# An antibody Fv against Chelatococcus 5,10-methylenetetrahydrofolate reductase

The starting design was an antibody Fv modelled against 5,10-methylenetetrahydrofolate reductase from Chelatococcus, or possibly just one domain of that protein.

Target: MPRKITIYHRSGATAELYTIDAREAVVGHPGEWSFQPFPAEKKQELAPEAKAGDEAAAGDKPRFVAVHRGKGSYSVMDGDKEVVEKLTKEEAEKKAAELNAAG

Starting design: VH: QVQLQQSGAELVKPGASVKLSCTPSGFTIATAEIQWVKQRPEQGLEWIGRIYALPGVIKYDPKFQGKATITADTSSNTAYLQLSSLTSEDTAVYYCASDLSYADSDTYEDYWGQGTTVTVSS VL: DIEMTQSPSSLGVSVGEKVTMSCKSSQNLFYSEDNEDLLAWYQQKPGQSPKLLIYWASTRYSGVPDRFTGTGSGTDFTLTISSVKAEDLAVYYCQQTYDRTYTFGAGTKLELK

Predicted starting complex, target first:
Amino acid sequence: MPRKITIYHRSGATAELYTIDAREAVVGHPGEWSFQPFPAEKKQELAPEAKAGDEAAAGDKPRFVAVHRGKGSYSVMDGDKEVVEKLTKEEAEKKAAELNAAG
Amino acid sequence: QVQLQQSGAELVKPGASVKLSCTPSGFTIATAEIQWVKQRPEQGLEWIGRIYALPGVIKYDPKFQGKATITADTSSNTAYLQLSSLTSEDTAVYYCASDLSYADSDTYEDYWGQGTTVTVSS
Amino acid sequence: DIEMTQSPSSLGVSVGEKVTMSCKSSQNLFYSEDNEDLLAWYQQKPGQSPKLLIYWASTRYSGVPDRFTGTGSGTDFTLTISSVKAEDLAVYYCQQTYDRTYTFGAGTKLELK
Repeated sequence: MPRKITIYHRSGATAELYTIDAREAVVGHPGEWSFQPFPAEKKQELAPEAKAGDEAAAGDKPRFVAVHRGKGSYSVMDGDKEVVEKLTKEEAEKKAAELNAAG
Repeated sequence: QVQLQQSGAELVKPGASVKLSCTPSGFTIATAEIQWVKQRPEQGLEWIGRIYALPGVIKYDPKFQGKATITADTSSNTAYLQLSSLTSEDTAVYYCASDLSYADSDTYEDYWGQGTTVTVSS
Repeated sequence: DIEMTQSPSSLGVSVGEKVTMSCKSSQNLFYSEDNEDLLAWYQQKPGQSPKLLIYWASTRYSGVPDRFTGTGSGTDFTLTISSVKAEDLAVYYCQQTYDRTYTFGAGTKLELK
């Protein structure tokens, strides 16, 4: 039983599923499913204000995402590339935010 | 309270098809993985396949491709297993099971249905 | 396809005995993205659905007594019952969830002597 990750639909819906299945869904449906929320300016009703706080308020779509690696360990991903590893949840989220802000 | 309610026993003839159902209560299949498992009399567990109704990901053991069809209907909150071209080898108990863990949780929740007995008899 | 091999196929025990049973996979089950070995143990009593005992090789599922211990990593895994009780008489299955498809072992049946 792998851990689940969240993926985002263009409509604002979300799904939680095992990482291998999440990759299949995103790769198989580009532009419809994503590892990052879609820009809120196109999906008001389906993009809660909390999501607008982390995505729309920051401007462009997030490139860097914190991903759980097991046993409380997290990595920062750039698409399918692992750019930072072996972080706590808080460290990975902070690092992803820093990288998104620099880019 | 979480439960997986499976449809009742089936007595069917060789060559027919049967469609079994698995209906959760206490959660929606749109947020869960549903697995199907076969167990022939006095035999071990055989994994058939799994479905995520959203985003529509389905996997089968190659042994069951062409035999089994897994679907889900989010409007009725029900997952289905259809078995085609039935033979005596398909006589078994069929279980559904679900993983309800959250994406950022260190905990795991596993639930099994009560099983549906399918008997293929001439 | 990942093969799962359980041994022994059956095991006769007396109440209070310590027992171990083996599960071996044809491939390494360590999943680096989760930092876990993706191996589970299930208990099935006669006439009942399987029940999860252990996941991630060594993590006890909620409500499972601490007499049940999963150990091992990679390709070699062990389930230990430190002091068997009458209610522990069942068939025990390991399952890998590393691959896109899952695989059960053939089971180890625990019986009274």

Heavy- and light-chain residues carry the prefixes H: and L:, target residues carry none, and numbering is sequential along each chain. All structures were computed, and calculation rather than experiment decided whether a mutation strengthened, weakened or maintained binding.

The Fv sat over the target's N-terminal tail, two strands and a short helix. The light chain and CDR-H3 surrounded Met1, Pro2 and Arg3, with H:Asp106 and L:Glu36 forming salt bridges to Arg3. CDR-H3 also hydrogen-bonded to the strand residues Lys4, Glu16 and Tyr18, while CDR-H2 lay against Leu17 and the helix. There, H:Arg50 paired with Asp21, L:Glu33 with Arg23, and both H:Lys59 and L:Arg100 with Glu24.

Each variant was built on the best design so far, called the baseline, and compared with it.

## CDR-H3 against the strands

H:A103R was predicted to destabilize the complex. H:Ala103 had packed against Ile5 and Glu16 and hydrogen-bonded to Glu16 through its own backbone. With arginine, the Fv could not be placed reliably, so the new contacts were unknown. A long side chain may simply not have fitted where the loop ran close to the strands.

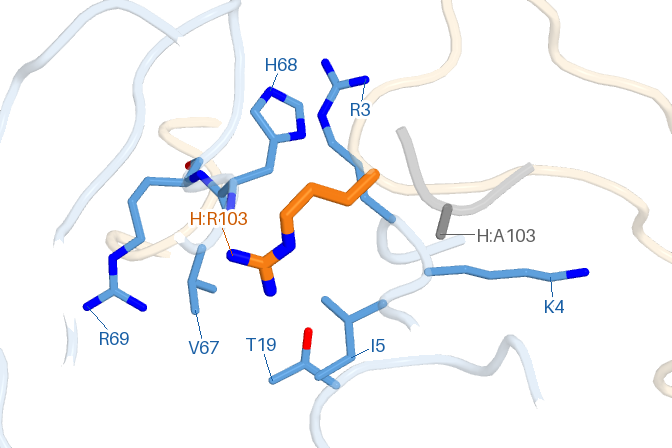
H:A103R overlaid on the earlier complex near Arg3, Lys4 and Ile5, with the old side chain gray, the new one orange and target residues blue. The close-ups each come from a single predicted structure, whose polar contacts are dashed; a bond that most other predictions lack is treated as absent in the text.

With H:A103Q and H:Y108I together, the modelled interaction got weaker. Again no dependable binding arrangement emerged. Glutamine enlarged the side chain beside Ile5 and Glu16, and isoleucine removed a ring that had rested on Met1. Crowding at H:103 would fit both variants, but the lost ring could also have contributed. The starting design remained the baseline.

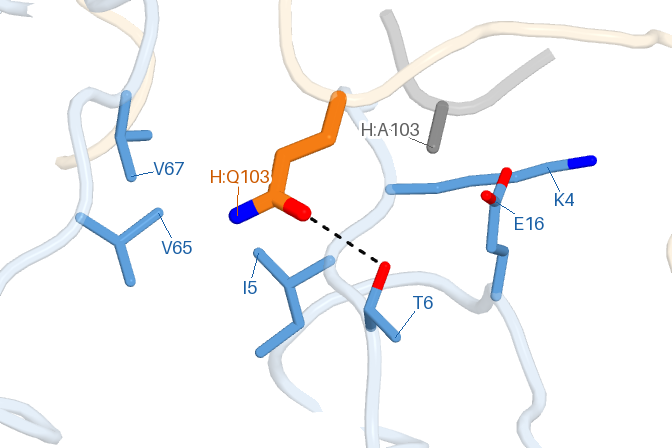
H:A103Q beside Lys4, Ile5, Thr6 and Glu16.

## The helix and the N-terminal tail

H:V57M left predicted binding about the same. Valine in CDR-H2 had packed on Asp21 and Ala25 of the helix, and the longer methionine also reached Glu24. However, the Fv shifted, separating H:Pro55 from Ile7 and Ala25, and H:Tyr52 from Tyr18. Gains and losses may have cancelled, and valine was kept.

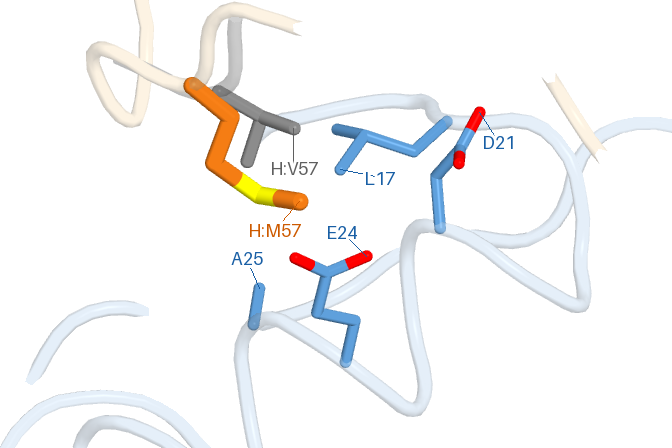
H:V57M near Asp21, Glu24 and Ala25, with the old binder overlaid on the new complex.

The predicted effect of L:T97S, in CDR-L3, was neutral. Serine retained the hydrogen bond to the Met1 backbone but, lacking threonine's methyl group, no longer packed on that residue. Elsewhere, contacts with Thr19 and Ile20 appeared while others, including a salt bridge to Glu24, disappeared. The methyl seemed dispensable, but the baseline stood.

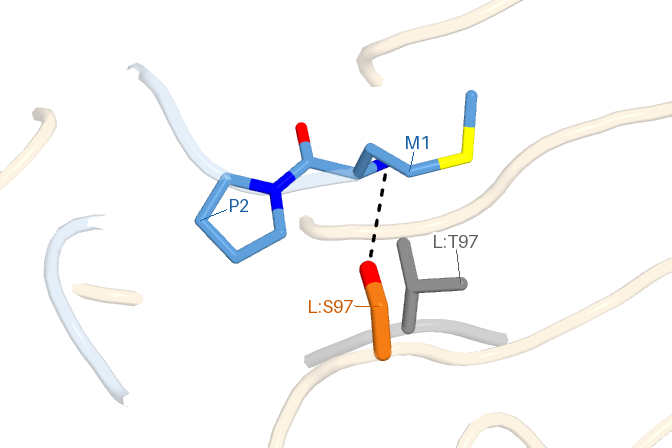
L:T97S beside Met1 and Pro2.

H:K59H made little difference to the modelled interaction and was not adopted. Lysine's salt bridge with Glu24 became a hydrogen bond from histidine. A polar partner apparently sufficed here, perhaps because L:Arg100 offered Glu24 another positive charge.

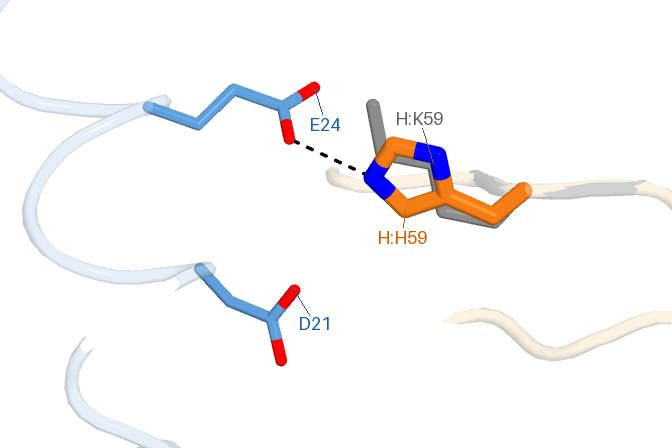
H:K59H near Asp21 and Glu24, with the old binder overlaid on the new complex.

Predicted stability held steady with L:E36R. This CDR-L1 mutation replaced a salt bridge to Arg3 with two positive charges close together, and the Fv shifted. The contacts did not explain why that was tolerated, although exposed ion pairs often contribute little. Glutamate stayed.

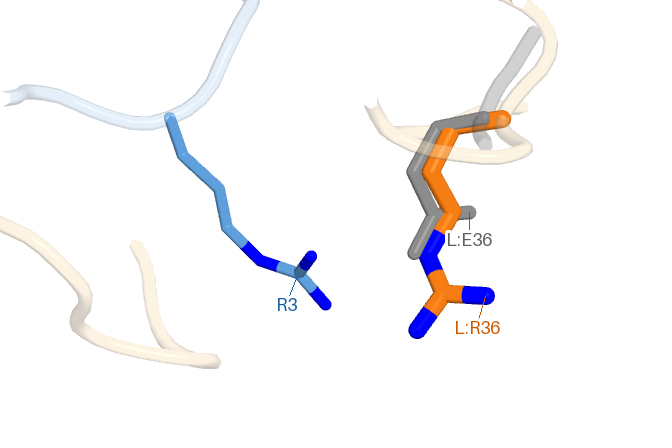
L:E36R near Arg3, with the old binder overlaid on the new complex.

## The rim and the surroundings of Tyr18

When H:G56L and H:Y102K were combined, the modelled interaction got stronger. Neither glycine nor leucine at H:56 made a lasting target contact. In CDR-H3, H:Tyr102 had only grazed Glu16, and lysine grazed both Glu16 and Lys4. A positive charge near Glu16 or a less flexible CDR-H2 might have helped, but the contacts offered no clear explanation, and neither mutation could be credited alone. Both entered the baseline.

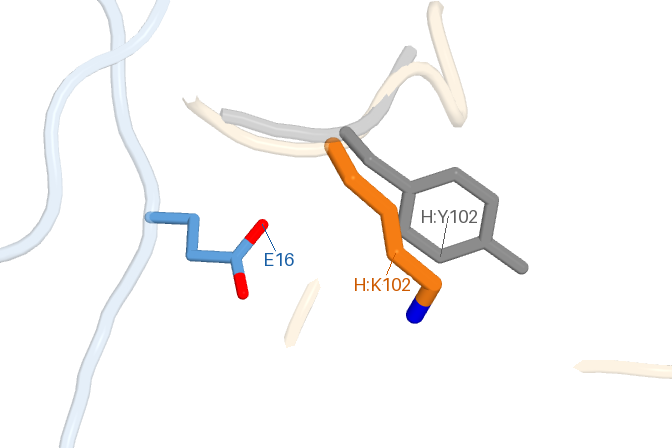
H:Y102K beside Glu16.

L:Y102F was predicted to stabilize the complex. In CDR-L3, tyrosine had packed on Met1 alone, whereas phenylalanine met Met1, Pro2 and Tyr18. Removing the hydroxyl probably let the ring settle among these largely nonpolar groups without burying a polar atom. The mutation was carried forward.

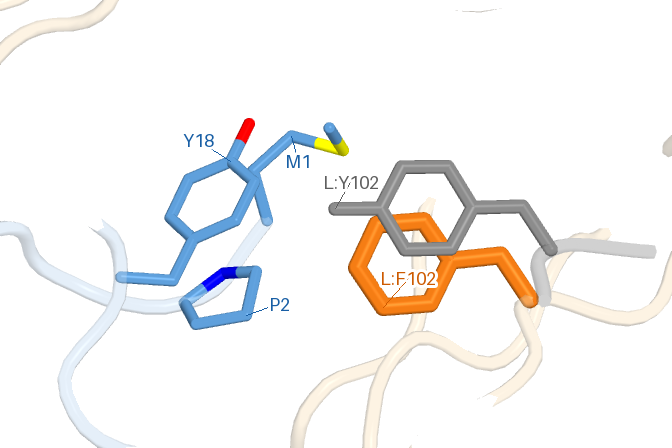
L:Y102F among Met1, Pro2 and Tyr18.

For H:E33Y, in CDR-H1, the predicted effect was positive. Glutamate had packed on Tyr18 and, in the starting model, lay near the like charge of Asp21. Tyrosine packed on Lys4, Leu17 and Tyr18 and hydrogen-bonded to both Asp21 and the Tyr18 backbone. H:Asp99 also gained a salt bridge with Lys4. Replacing an acid with a ring that could both pack and donate a hydrogen bond plausibly suited this site, and the variant became the baseline.

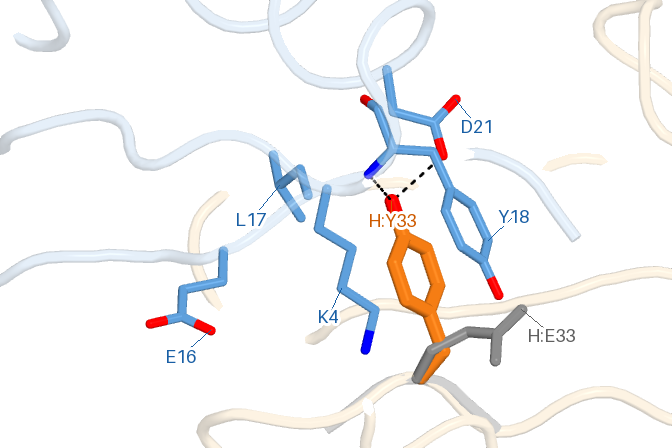
H:E33Y near Lys4, Leu17, Tyr18 and Asp21, with the old binder overlaid on the new complex.

H:L56R had no appreciable effect on predicted binding. Like leucine, arginine found no persistent partner on the target, suggesting that this position tolerated very different side chains. Leucine was retained.

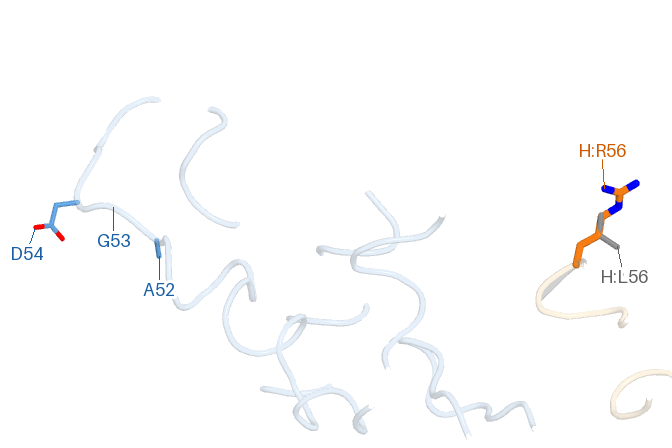
H:L56R with the target's Ala52, Gly53 and Asp54.

## Around Arg3

The pair H:A53R and L:D34V left the modelled interaction essentially unchanged. H:53 made no sustained target contact with either side chain. L:Asp34 had hydrogen-bonded to Arg3 and Thr19, while valine kept only the packing on Arg3. Those bonds may have been worth little more than bonds to water, though compensation by the other mutation could not be excluded. Neither was kept.

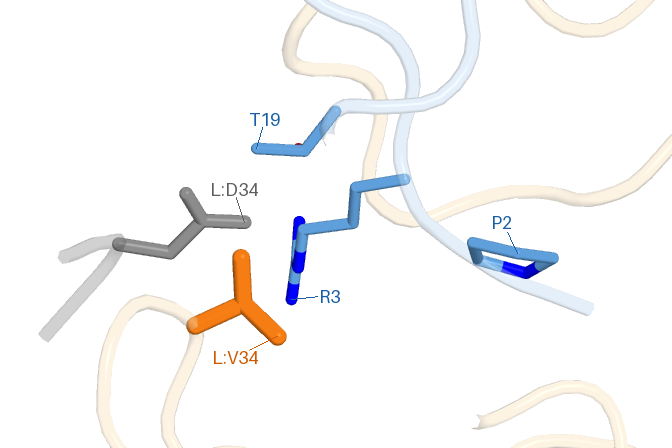
L:D34V near Pro2, Arg3 and Thr19.

L:W56R, in CDR-L2, was predicted neither to stabilize nor to destabilize the complex. Arginine reproduced tryptophan's hydrogen bond to the Met1 backbone and its packing on Arg3, as a flat guanidinium group can. It also brought like charges together, and three neighbouring hydrogen bonds to the tail were lost, with no evident penalty. Tryptophan remained in the baseline.

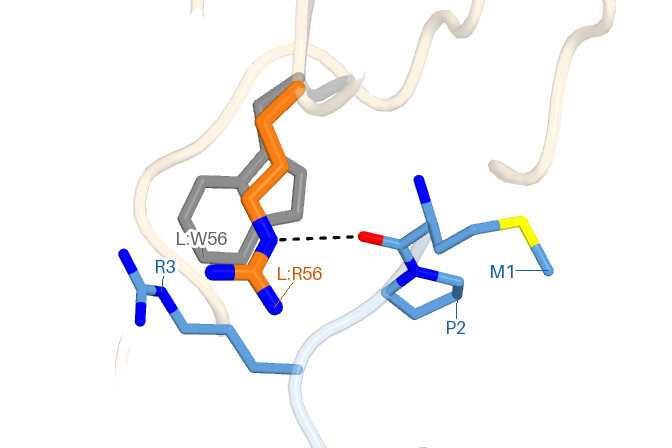
L:W56R beside Met1, Pro2 and Arg3.

## Tyr18, Asp21 and their neighbours

Together, H:Y33E and L:T97H had a negative predicted effect. Glutamate kept only the packing on Tyr18, losing tyrosine's hydrogen bonds and its contacts with Lys4 and Leu17. The salt bridge from H:Asp99 to Lys4 also went. Histidine preserved threonine's contacts with Met1 and Pro2. Since H:E33Y alone had helped, its reversal was the likelier cause, although histidine was not tested separately. The baseline was unchanged.

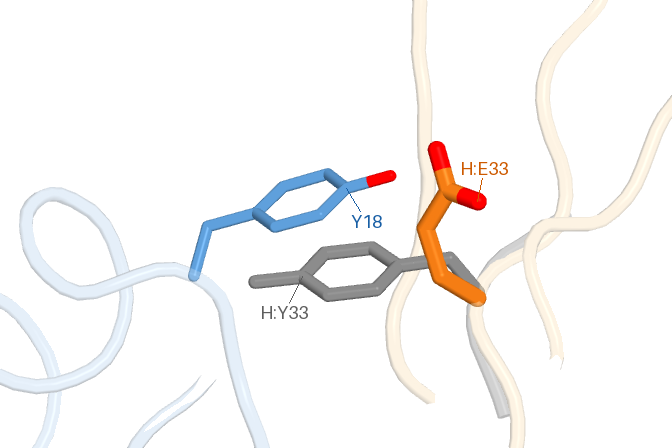
H:Y33E beside Tyr18, with the old binder overlaid on the new complex.

With H:Q35S, predicted binding stayed level. Glutamine had made only glancing contact with Tyr18, and the shorter serine made no regular contact at all. Little seemed to depend on that reach, and the mutation was not retained.

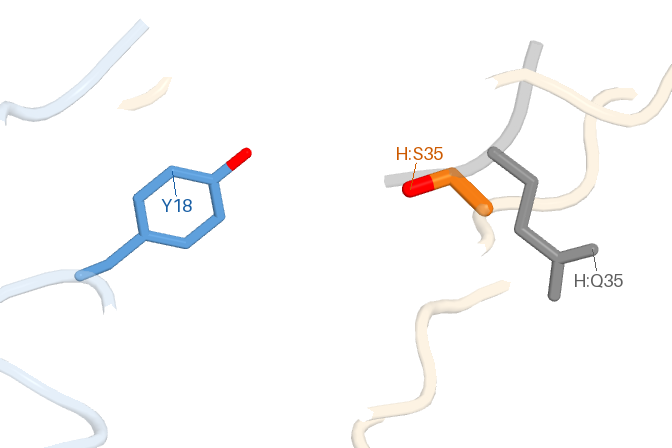
H:Q35S near Tyr18.

The modelled interaction got weaker with H:Y33F and H:A53I. Phenylalanine packed only on Tyr18 and could not make tyrosine's hydrogen bonds. H:Tyr52 took over the bonds to Asp21 and the Tyr18 backbone, but gave up its contacts with Ala15 and Glu16. Isoleucine at H:53, like alanine, had no stable target contact. The rearrangement suggested that the H:Tyr33 hydroxyl mattered, though an indirect effect of isoleucine remained possible. Both mutations were dropped.

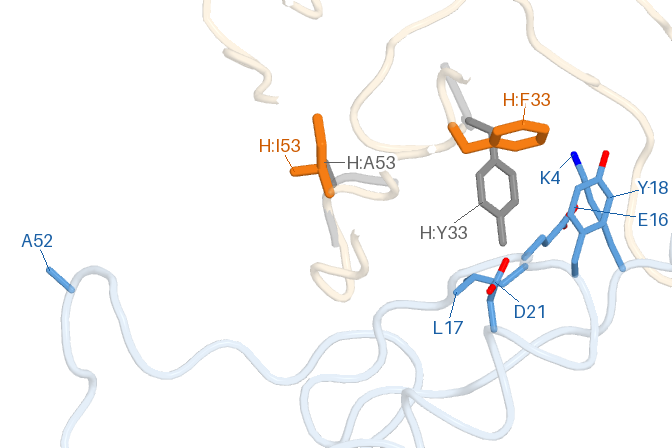
H:Y33F and H:A53I, shown with the target's Lys4, Leu17, Tyr18, Asp21 and Ala52.

H:R50N combined with L:L38W was predicted to destabilize the complex. Arginine had packed on Tyr18 and formed a salt bridge with Asp21, whereas the short, neutral asparagine merely brushed Tyr18. Tryptophan packed on Pro2, as leucine had. The Fv shifted, and H:Asp99 lost its Lys4 salt bridge and its Tyr18 contacts. The missing charge, the added bulk or both could have been responsible, and neither mutation was adopted.

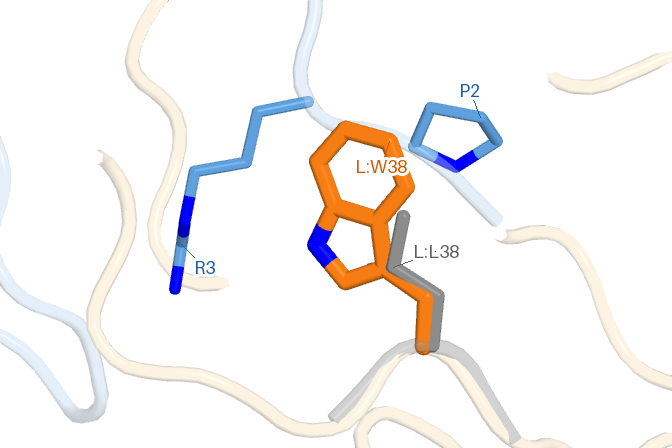
L:L38W beside Pro2 and Arg3, with the old binder overlaid on the new complex.

## The helix face and Met1

The predicted effect of H:V57W with L:R100K was negative. Tryptophan extended valine's packing on Asp21 to Glu24 and Ala25 and added a hydrogen bond to Asp21, but H:Pro55 lost contact with Ile7, Leu17 and Ala25. Lysine only skimmed Ile20, without arginine's packing or its salt bridge to Glu24. As with methionine, a larger residue at H:57 appeared to displace the proline, though the two mutations' shares could not be separated. The baseline stood.

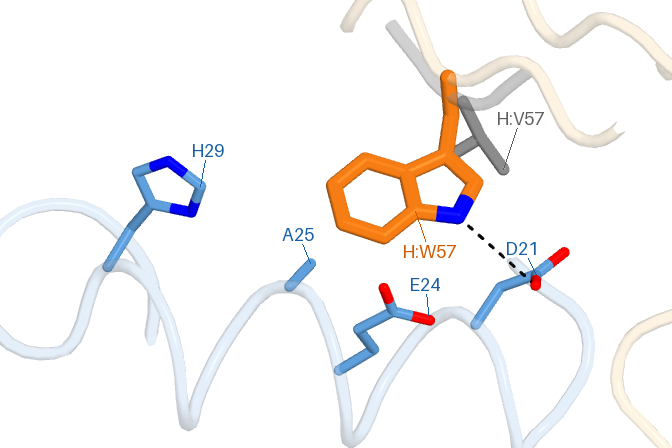
H:V57W near Asp21, Glu24, Ala25 and His29, with the old binder overlaid on the new complex.

L:T97V left the modelled interaction much as it was. Valine, close to threonine in shape, kept the packing on Met1 and Pro2 but lost the hydrogen bond to the Met1 backbone. Taken with the serine variant, this suggested that either the hydroxyl or the methyl could be spared. Threonine was kept.

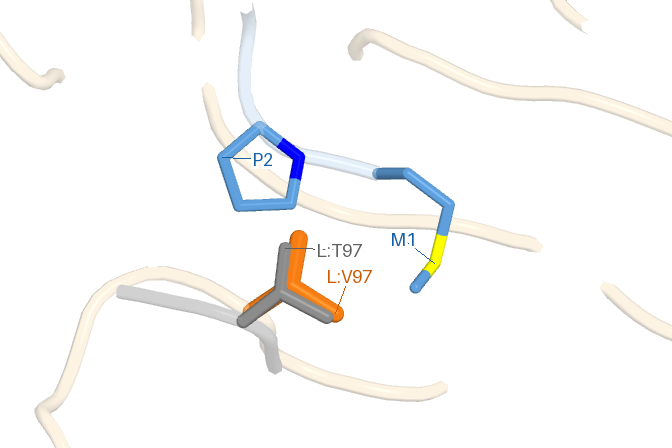
L:T97V beside Met1 and Pro2.

## The assembled interface

The best design overall carried H:E33Y, H:G56L, H:Y102K and L:Y102F. Its modelled interaction was far stronger than that of the starting design, and its interface was predicted with confidence.

Final design: VH: QVQLQQSGAELVKPGASVKLSCTPSGFTIATAYIQWVKQRPEQGLEWIGRIYALPLVIKYDPKFQGKATITADTSSNTAYLQLSSLTSEDTAVYYCASDLSKADSDTYEDYWGQGTTVTVSS VL: DIEMTQSPSSLGVSVGEKVTMSCKSSQNLFYSEDNEDLLAWYQQKPGQSPKLLIYWASTRYSGVPDRFTGTGSGTDFTLTISSVKAEDLAVYYCQQTYDRTFTFGAGTKLELK

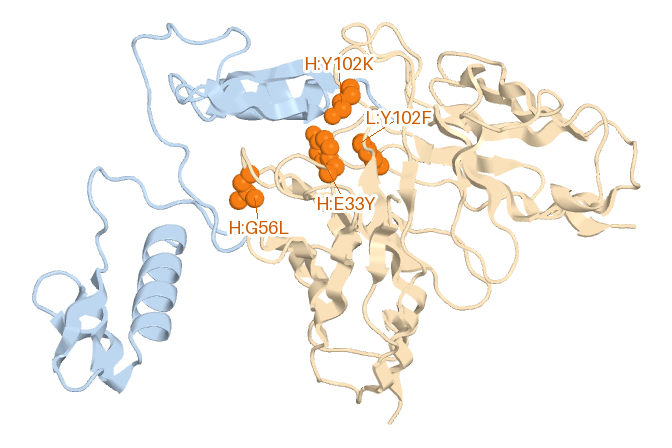
The whole final complex, with the target pale blue, the binder pale orange and side chains that differ from the start as orange spheres.

The predictions favored aromatic side chains around Tyr18, each matched to its surroundings. Tyrosine suited H:33, where a hydroxyl could reach Asp21 and the Tyr18 backbone, while phenylalanine suited L:102, against Pro2 and Tyr18. These were the two gains traceable to single mutations. Leucine at H:56 and lysine at H:102 were favored as a pair, for uncertain reasons.

The models also supported keeping a small residue at H:103 against the strands, H:Asp99 beside Lys4 and Tyr18, and H:Pro55 on the nonpolar patch of Ile7, Leu17, Ala25 and Trp33. Arginines at H:50 and L:100 suited the helix's Asp21 and Glu24, although each was replaced only alongside another mutation. Individual polar contacts with Met1 and Arg3 were more forgiving, as was the lysine at H:59.

The predictions argued against long side chains at H:103, an acid at H:33 and probably the loss of the hydroxyl there. They gave no reason to enlarge H:57, where added contacts came with poorer packing of H:Pro55.